# Minibinder mutations against a RiboL-PSP-HEPN protein

The target was a RiboL-PSP-HEPN domain-containing protein from Lachnospiraceae.

Target sequence: MPSKAYKTFQKNLNQVNKLIETYNHELERNSGRGKKSLDHLTRAGLIFLCSSFEVYVESVIYETGNFITRKIYQPKKLPMEAKKTISDAVKKEKNDISPILFYDDWKEYYRKLIYYDIKKLNTPKVQNIQQLFKNYFGISENEIDDTAFPFKSLDDIISTRGDVAHNIYSEKYLRKGKLLEYVDTIKACVLEMDKLLYK

Starting binder: GFAEVRKKEKALQKAYEAGASQAEKIAAAKKLKAAVDKFEKENDYKKMTERQRQTLIDAREFVKETMGGRDLEGFFKN

Predicted complex (target, then binder):
């Protein structure tokens, strides 16, 4: 059963697909009119793709945290890593947090911690995603690394997006074929993350 | 009232914790939805506390998640 974040990602990916369709249409139309560079369409596509992935990561983590808080009657049912994350945060804010709030307000506190951590997530690198999954959901780094999906390629895609966004005239231009490869990679990552979290 | 919503919410939570069948969870979710529907029909949204509003939002999402058969991978095994 896919998450809401997954469904939104699929809709957002349609914007990348529209840019690719425009690229193909303009390439065909220009065959009788002299050549134009269409690199701006593939560069824009990569930026949209990476932004859609970032939104997915933030959304799915927040959605999963909310789902956990709805299903648990007793906070002791949280994974050990999540309990430790809450405990460590309470110790840091020792004078601002009442222990009495743990019974009814632990859900708000847990959601707040997740929210702040995803807002600090500037770039959804594998390491940062793995840390959030461990700290809030108790999912080990090996479970992510042992999945048959290309998370290890993700950092290269994000680096390429940075190059593309900062260097309009760089020789690191993005061919349509490479953009399509990145789309497939990100789609596989999103699918495997969603399956890792949900049945 | 509101106490009935909380009672039905707790019953659904306990069904998940006990590893109840999907049919049992759906039955509990339908009772929760009915309690939420009744409370919202009988009460002015503007007069609800923020905690009451959030509880109703969470309860409706919980019903939707349960009716869709969606569950966390391995989370409630212990």

All structures and outcomes here were computed, and none was measured in an experiment.

## 1. Q13Y/E73W

Q13Y/E73W was predicted to diminish binding greatly compared with the starting design, which remained the baseline. Binder Gln13, in helix 1, had hydrogen-bonded to the backbone of target Arg70 while lying against target Lys71 and Tyr73. Binder Glu73 had no consistent partner. The mutant could not be placed reliably on the target. A tyrosine ring may have fitted poorly where a slim amide reached the backbone, but the tryptophan could also have been responsible.

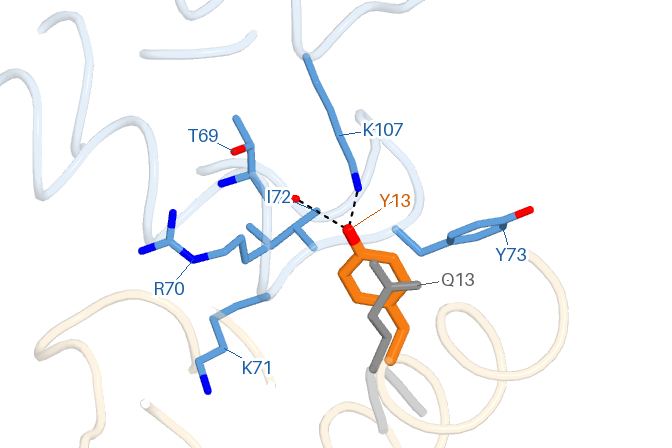
Q13Y, with the old side chain in gray, the new one in orange, and target residues including Arg70, Lys71 and Tyr73 in blue. The close-ups each come from a single predicted structure, whose polar contacts are dashed; the text follows the consensus of the predictions, so the two can differ.

## 2. K10I/L72E

Predicted affinity was lower with K10I/L72E, and the pair was dropped. Binder Ile10 still rested on target Tyr73, though without the lysine's hydrogen bond. In the binder's C-terminal loop, Leu72 had lain against target Phe67 and Tyr198, whereas glutamate made no lasting contact. A carboxylate is costly to bury against aromatic rings, which makes L72E a plausible cause.

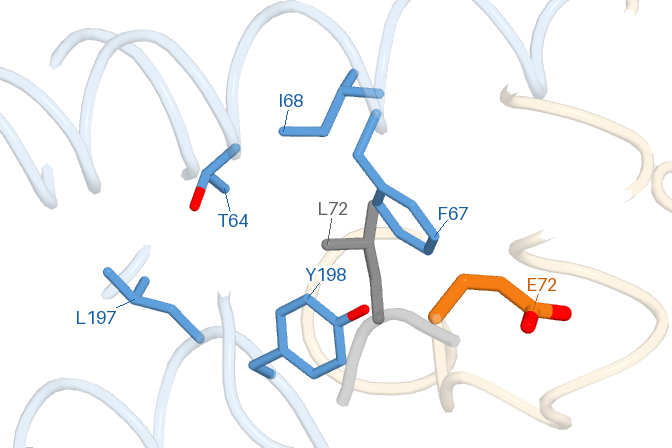
L72E beside target Phe67, Ile68, Leu197 and Tyr198.

## 3. E65K/R70Q

E65K/R70Q was predicted to destabilize the complex severely and was discarded. Both original residues had touched target Phe67, and each had formed a salt bridge: binder Glu65 with target Arg70, and binder Arg70 with target Glu63. No dependable arrangement emerged for the mutant. Reversing one charge and removing the other probably spoiled the electrostatic match.

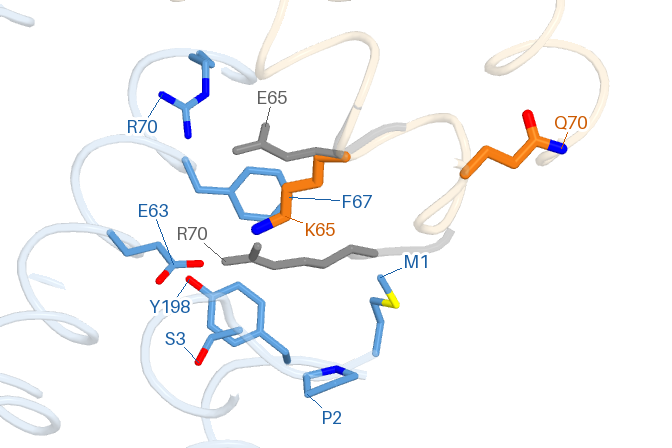
E65K/R70Q laid onto the baseline pose, near target Glu63, Phe67 and Arg70.

## 4. R51N/R70T

The R51N/R70T pair was predicted to be damaging, so the baseline stood. Binder Arg51, in helix 3, had paired with target Asp105. Binder Arg70 had contacted target Ser3, Phe67 and Tyr198 as well as Glu63. The new contacts were uncertain, but two short, neutral side chains would be expected to give up both salt bridges and some packing.

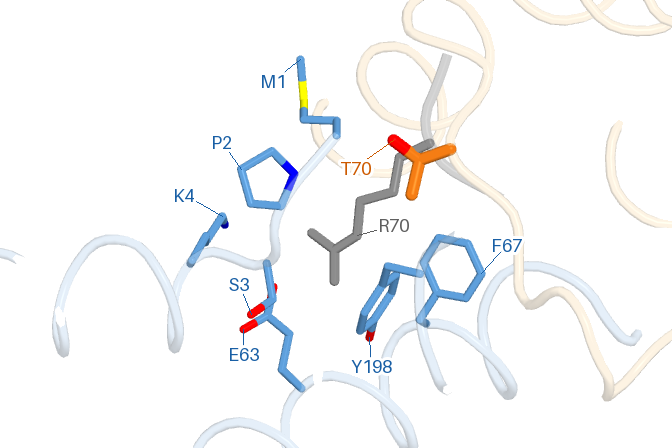
R70T among target Ser3, Glu63, Phe67 and Tyr198.

## 5. K10D/D71T

K10D/D71T was predicted to diminish binding and was not kept. It removed the binder lysine that hydrogen-bonded to target Tyr73 and the binder aspartate that paired with target Lys71. The mutant's position on the target was unresolved. One possible explanation is that aspartate at binder position 10 offered too little nonpolar surface to the tyrosine ring.

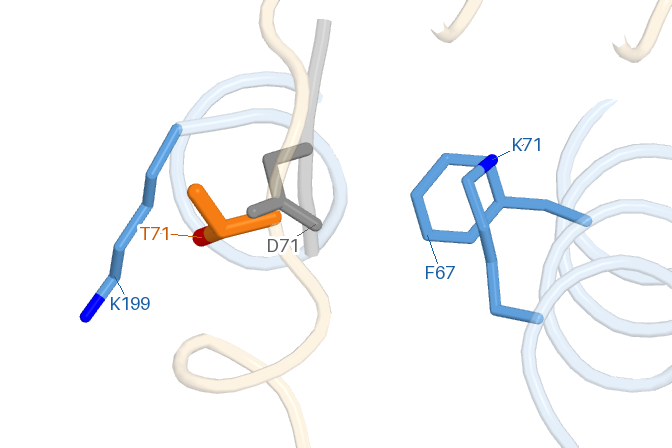
D71T with target Phe67, Lys71 and Lys199.

## 6. E17W/R70Q

With E17W/R70Q, predicted affinity was much lower, leaving the baseline unchanged. Binder Glu17 had hydrogen-bonded to the backbone of target Tyr73, and tryptophan cannot replace a carboxylate as an acceptor. The mutant gave no trustworthy contacts to compare. This design shared R70Q and a large loss with design 3, casting suspicion on that mutation without isolating it.

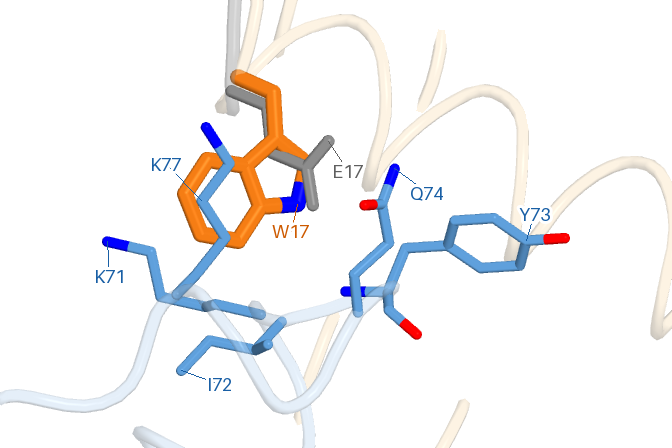
E17W laid onto the baseline pose, near target Ile72, Tyr73, Gln74 and Lys77.

## 7. D58A/E65P

D58A/E65P was predicted to be highly damaging and was rejected. Binder Asp58 had formed salt bridges with target Arg70 and Arg111, and binder Glu65 had paired with the same Arg70. How the mutant would sit was unclear. Helix 3 lost two acids facing a basic patch, and proline may also have distorted the helix by interrupting its backbone hydrogen bonds.

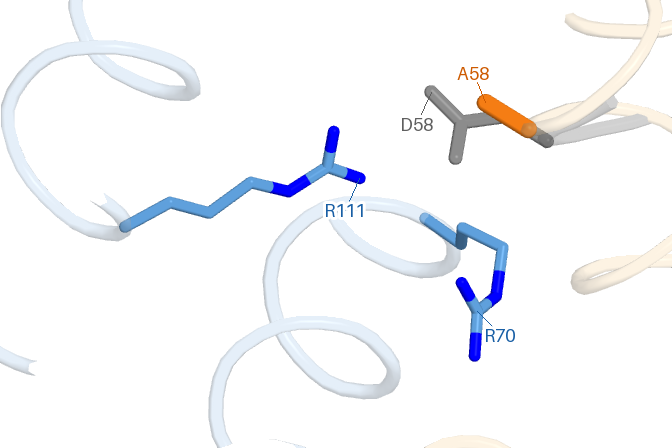
D58A laid onto the baseline pose, with target Arg70 and Arg111.

## 8. R70Y/F76Q

R70Y/F76Q was predicted to destabilize the complex markedly, and neither mutation was retained. Binder Phe76 had made a hydrophobic contact with target Ile72, for which polar glutamine is poorly suited. Tyrosine at binder position 70 could not supply the arginine's charge opposite target Glu63. Either change may have mattered, but the mutant's placement was too uncertain to tell.

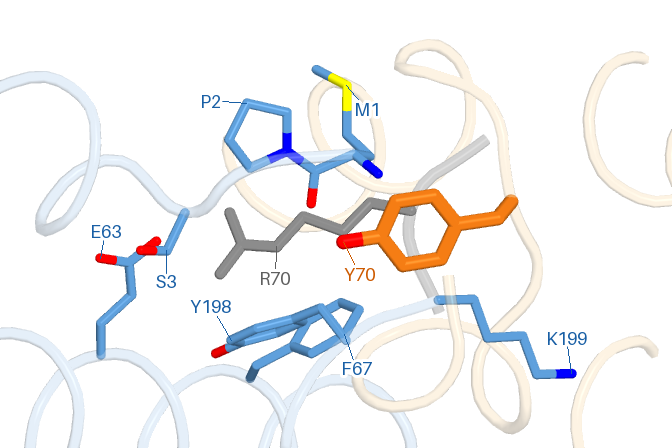
R70Y laid onto the baseline pose, near target Glu63, Phe67 and Tyr198.

## 9. L72E/F76L

Predicted affinity was far lower for L72E/F76L, so the starting design stayed as the baseline. Binder Leu72 and Phe76 had together covered target Phe67, Tyr198 and Ile72, and the mutant had no well-defined binding mode. This second loss involving L72E supported the idea that the patch disfavors a charge, although the smaller side chain at binder position 76 may have contributed.

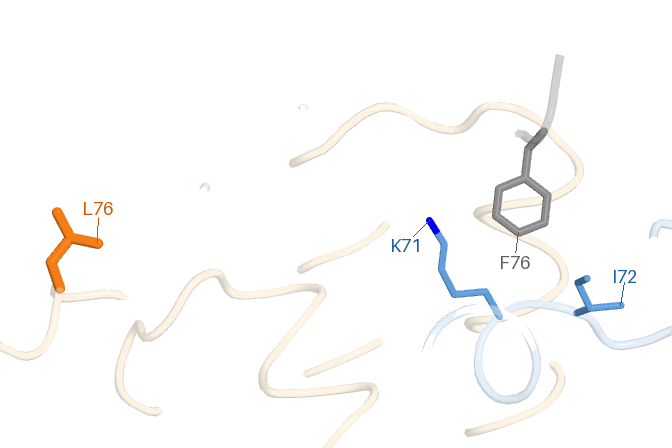
F76L laid onto the baseline pose, beside target Lys71 and Ile72.

## 10. G68E/D71N

G68E/D71N was predicted to boost binding and became the baseline. Binder Gly68, at the end of helix 3, had only grazed target Met1, whereas glutamate packed against it. Binder Asn71 gave up the aspartate's salt bridge to target Lys71 and lightly brushed target Phe67 and residues 197–199.

Target Lys71 paired with binder Glu65 instead. Binder Gln13 also gained contact with target Ile72, and binder Phe75 with target Phe137. The benefit may have come from this wider resettling, and could not be assigned to either mutation alone.

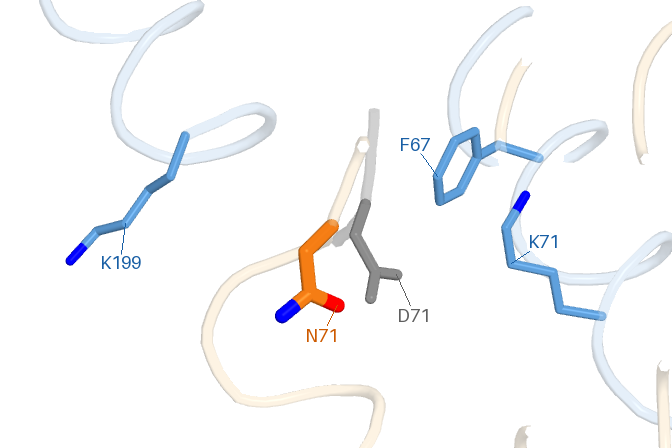
D71N near target Phe67, Lys71 and Lys199.

## 11. R70H/F76M

Against the new baseline, R70H/F76M was predicted to diminish binding sharply and was set aside. Binder Arg70 had lain along target Met1, Phe67 and Tyr198 and paired with target Glu63, while binder Phe76 touched target Lys71 and Ile72. The replacements could not be located with confidence. Histidine is shorter than arginine and mostly neutral, and methionine lacks a flat ring, so both loop anchors may have suffered.

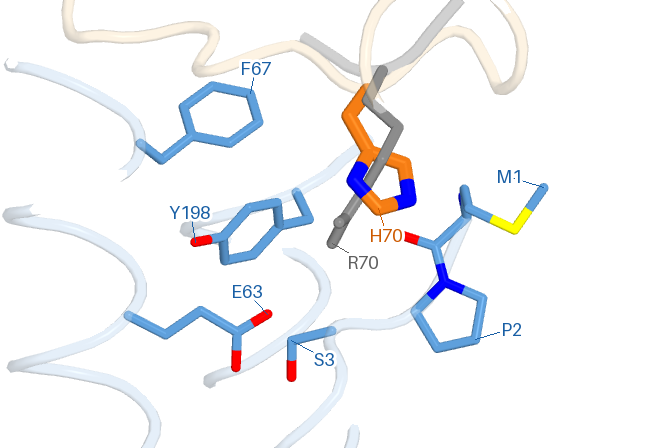
R70H with target Met1, Glu63, Phe67 and Tyr198.

## 12. F62D/E73K

F62D/E73K was predicted to be strongly advantageous, and both mutations joined the baseline. Binder Asp62 preserved the phenylalanine's contacts with target Arg70 and Lys71 and added a salt bridge to the lysine. Binder Lys73 lost the glutamate's salt bridge with target Lys199, but touched target Leu196 and made a main-chain hydrogen bond to the backbone of target Leu197. Binder Asn71 formed a similar bond with target Lys199, and binder Glu17 reached target Ile72.

There were apparent costs: binder Arg70 left target Tyr198 and approached the like-charged target Lys7, and binder Leu72 lost contact with target Leu197. Better charge matching on helix 3 and backbone pairing with the target's C-terminus probably outweighed them, though the two mutations were not separated.

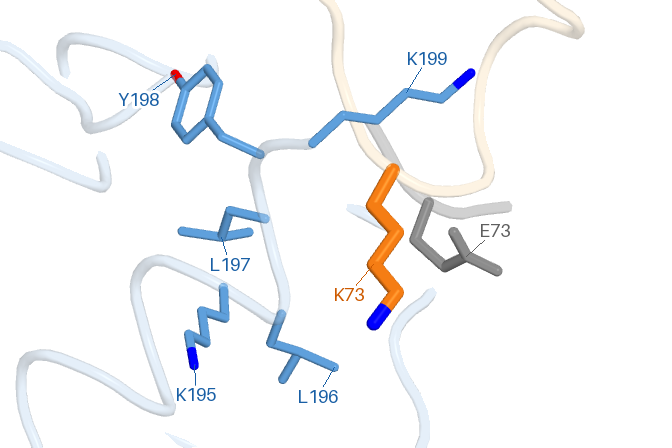
E73K alongside target Leu196, Leu197, Tyr198 and Lys199.

## 13. E17Y/R51N

E17Y/R51N was predicted to destabilize the complex and was not carried forward. Binder Tyr17 still touched target Ile72 and Lys77, but lost the glutamate's packing on target Tyr73 and its hydrogen bonds to the backbone of target Tyr73 and Gln74. Binder Arg51 had only skimmed target Asp104, and asparagine found no regular partner.

The binder loop gained contacts with target Tyr198 and Lys199, while binder Asp62 and Glu68 lost their packing on target Arg70 and Met1, respectively. The missing hydrogen bonds offered a likely explanation, consistent with E17W.

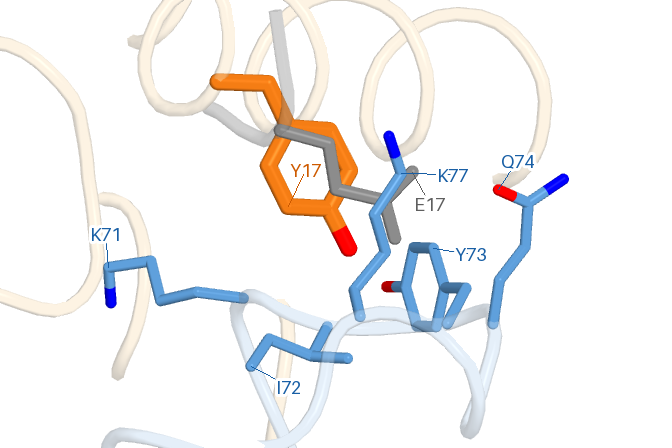
E17Y beside target Ile72, Tyr73, Gln74 and Lys77.

## 14. E9Q/K10I

Predicted affinity was higher with E9Q/K10I, which was adopted as the baseline. Binder position 9 had no lasting target contact before or after. Binder Ile10 lay against target Tyr73 without the lysine's hydrogen bond, so the contacts did not explain the gain. Isoleucine may suit the ring, or the effect may have arisen within helix 1. The result also pointed toward L72E as the liability in design 2, although the backgrounds differed.

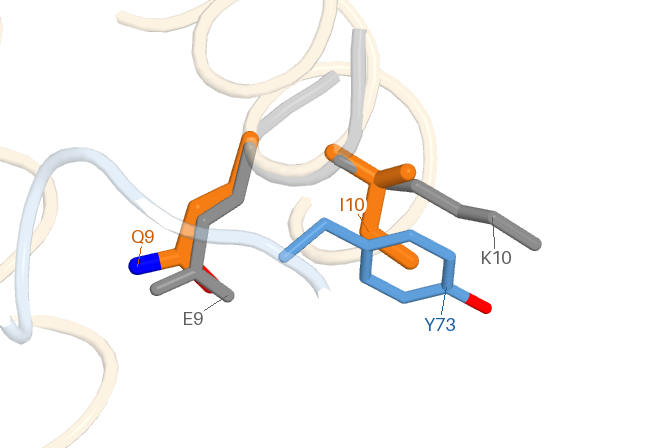
E9Q/K10I with target Tyr73.

## 15. K73Q/F75M

K73Q/F75M was predicted to be damaging, and the baseline held. Binder Gln73 kept the backbone hydrogen bond with target Leu197, but its packing shifted from target Tyr198 to Lys199. Binder Phe75 had spanned target Ile68, Ile72 and Pro79, whereas methionine missed Ile72. Reduced hydrophobic coverage may explain the loss, which occurred even though binder Arg70 regained its salt bridge with target Glu63.

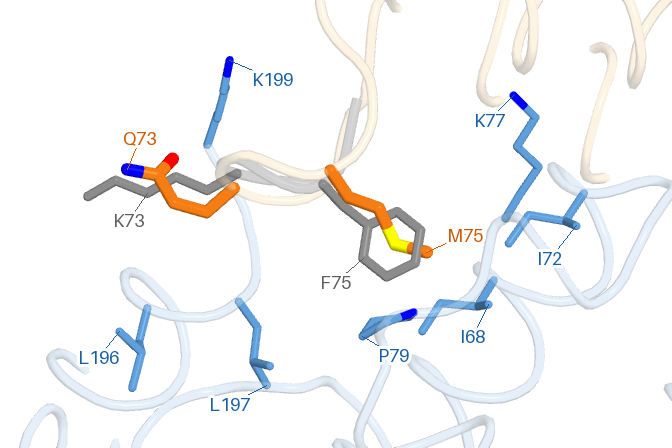
K73Q/F75M among target Ile68, Ile72, Pro79, Leu197 and Lys199.

## 16. E17H/R70M

E17H/R70M was predicted to diminish binding and was not adopted. Binder His17 hydrogen-bonded to the backbone of target Lys71 instead of Tyr73, and packed only against target Lys77. Binder Met70 kept contact with target Met1 and Phe67, added Tyr198 and removed the like-charge encounter with Lys7, but lost the hydrogen bond to the backbone of target Pro2.

Binder Gln13 and Glu65 also lost packing on target Ile72 and Lys71, respectively, and binder Arg6 came close to the like-charged target Lys107. A looser fit of helix 1 was a plausible cause, though removing the arginine may have contributed.

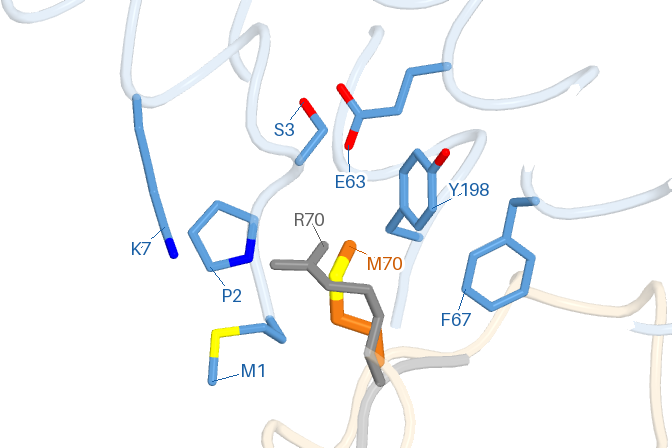
R70M near target Met1, Pro2, Lys7, Phe67 and Tyr198.

## Overall best design

Design 14 was the best, carrying E9Q/K10I/F62D/G68E/D71N/E73K. Its predicted affinity was far higher than that of the starting design, and its interface was modelled with confidence.

Final binder: GFAEVRKKQIALQKAYEAGASQAEKIAAAKKLKAAVDKFEKENDYKKMTERQRQTLIDAREDVKETMEGRNLKGFFKN

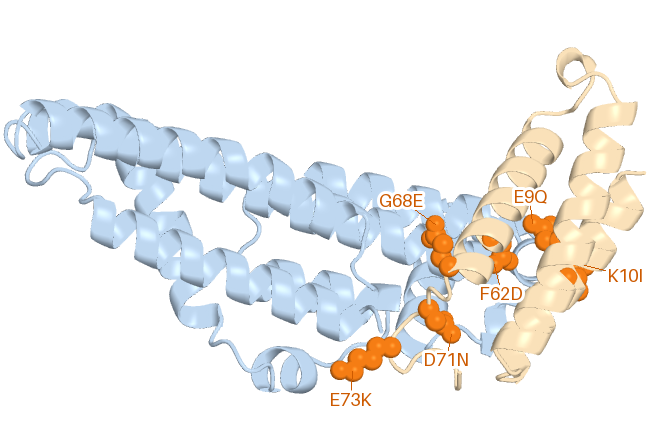
The final complex, with the target in pale blue, the binder in pale orange, and side chains that differ from the start as orange spheres.

## What this target wants from a binder

The predictions favored three features, each inferred from paired mutations. The first was an acidic face on helix 3, where binder Asp58, Glu61, Asp62 and Glu65 met target Lys4, Arg70, Lys71 and Arg111. Nearby, binder Glu68 supplied a side chain that reached target Met1.

The second was a close fit of helix 1 around target Tyr73. Binder Gln13 and Glu17 provided slender polar side chains that hydrogen-bonded to the target backbone, and binder Ile10 presented a nonpolar surface to the ring.

The third was a loop combining hydrophobic packing with backbone pairing. Binder Leu72, Phe75 and Phe76 covered target Phe67, Ile68, Ile72, Pro79 and Tyr198, while binder Asn71 and Lys73 paired with the backbone of target Lys199 and Leu197. Arginine appeared preferable at binder position 70, since every design replacing it had lower predicted affinity. Its salt bridge came and went, so its reach and hydrogen bonding may also have mattered.

The predictions disfavored designs that put aromatic rings at binder positions 13 or 17, placed a charge at 72, replaced either loop phenylalanine, or removed the acids at 58 or 65.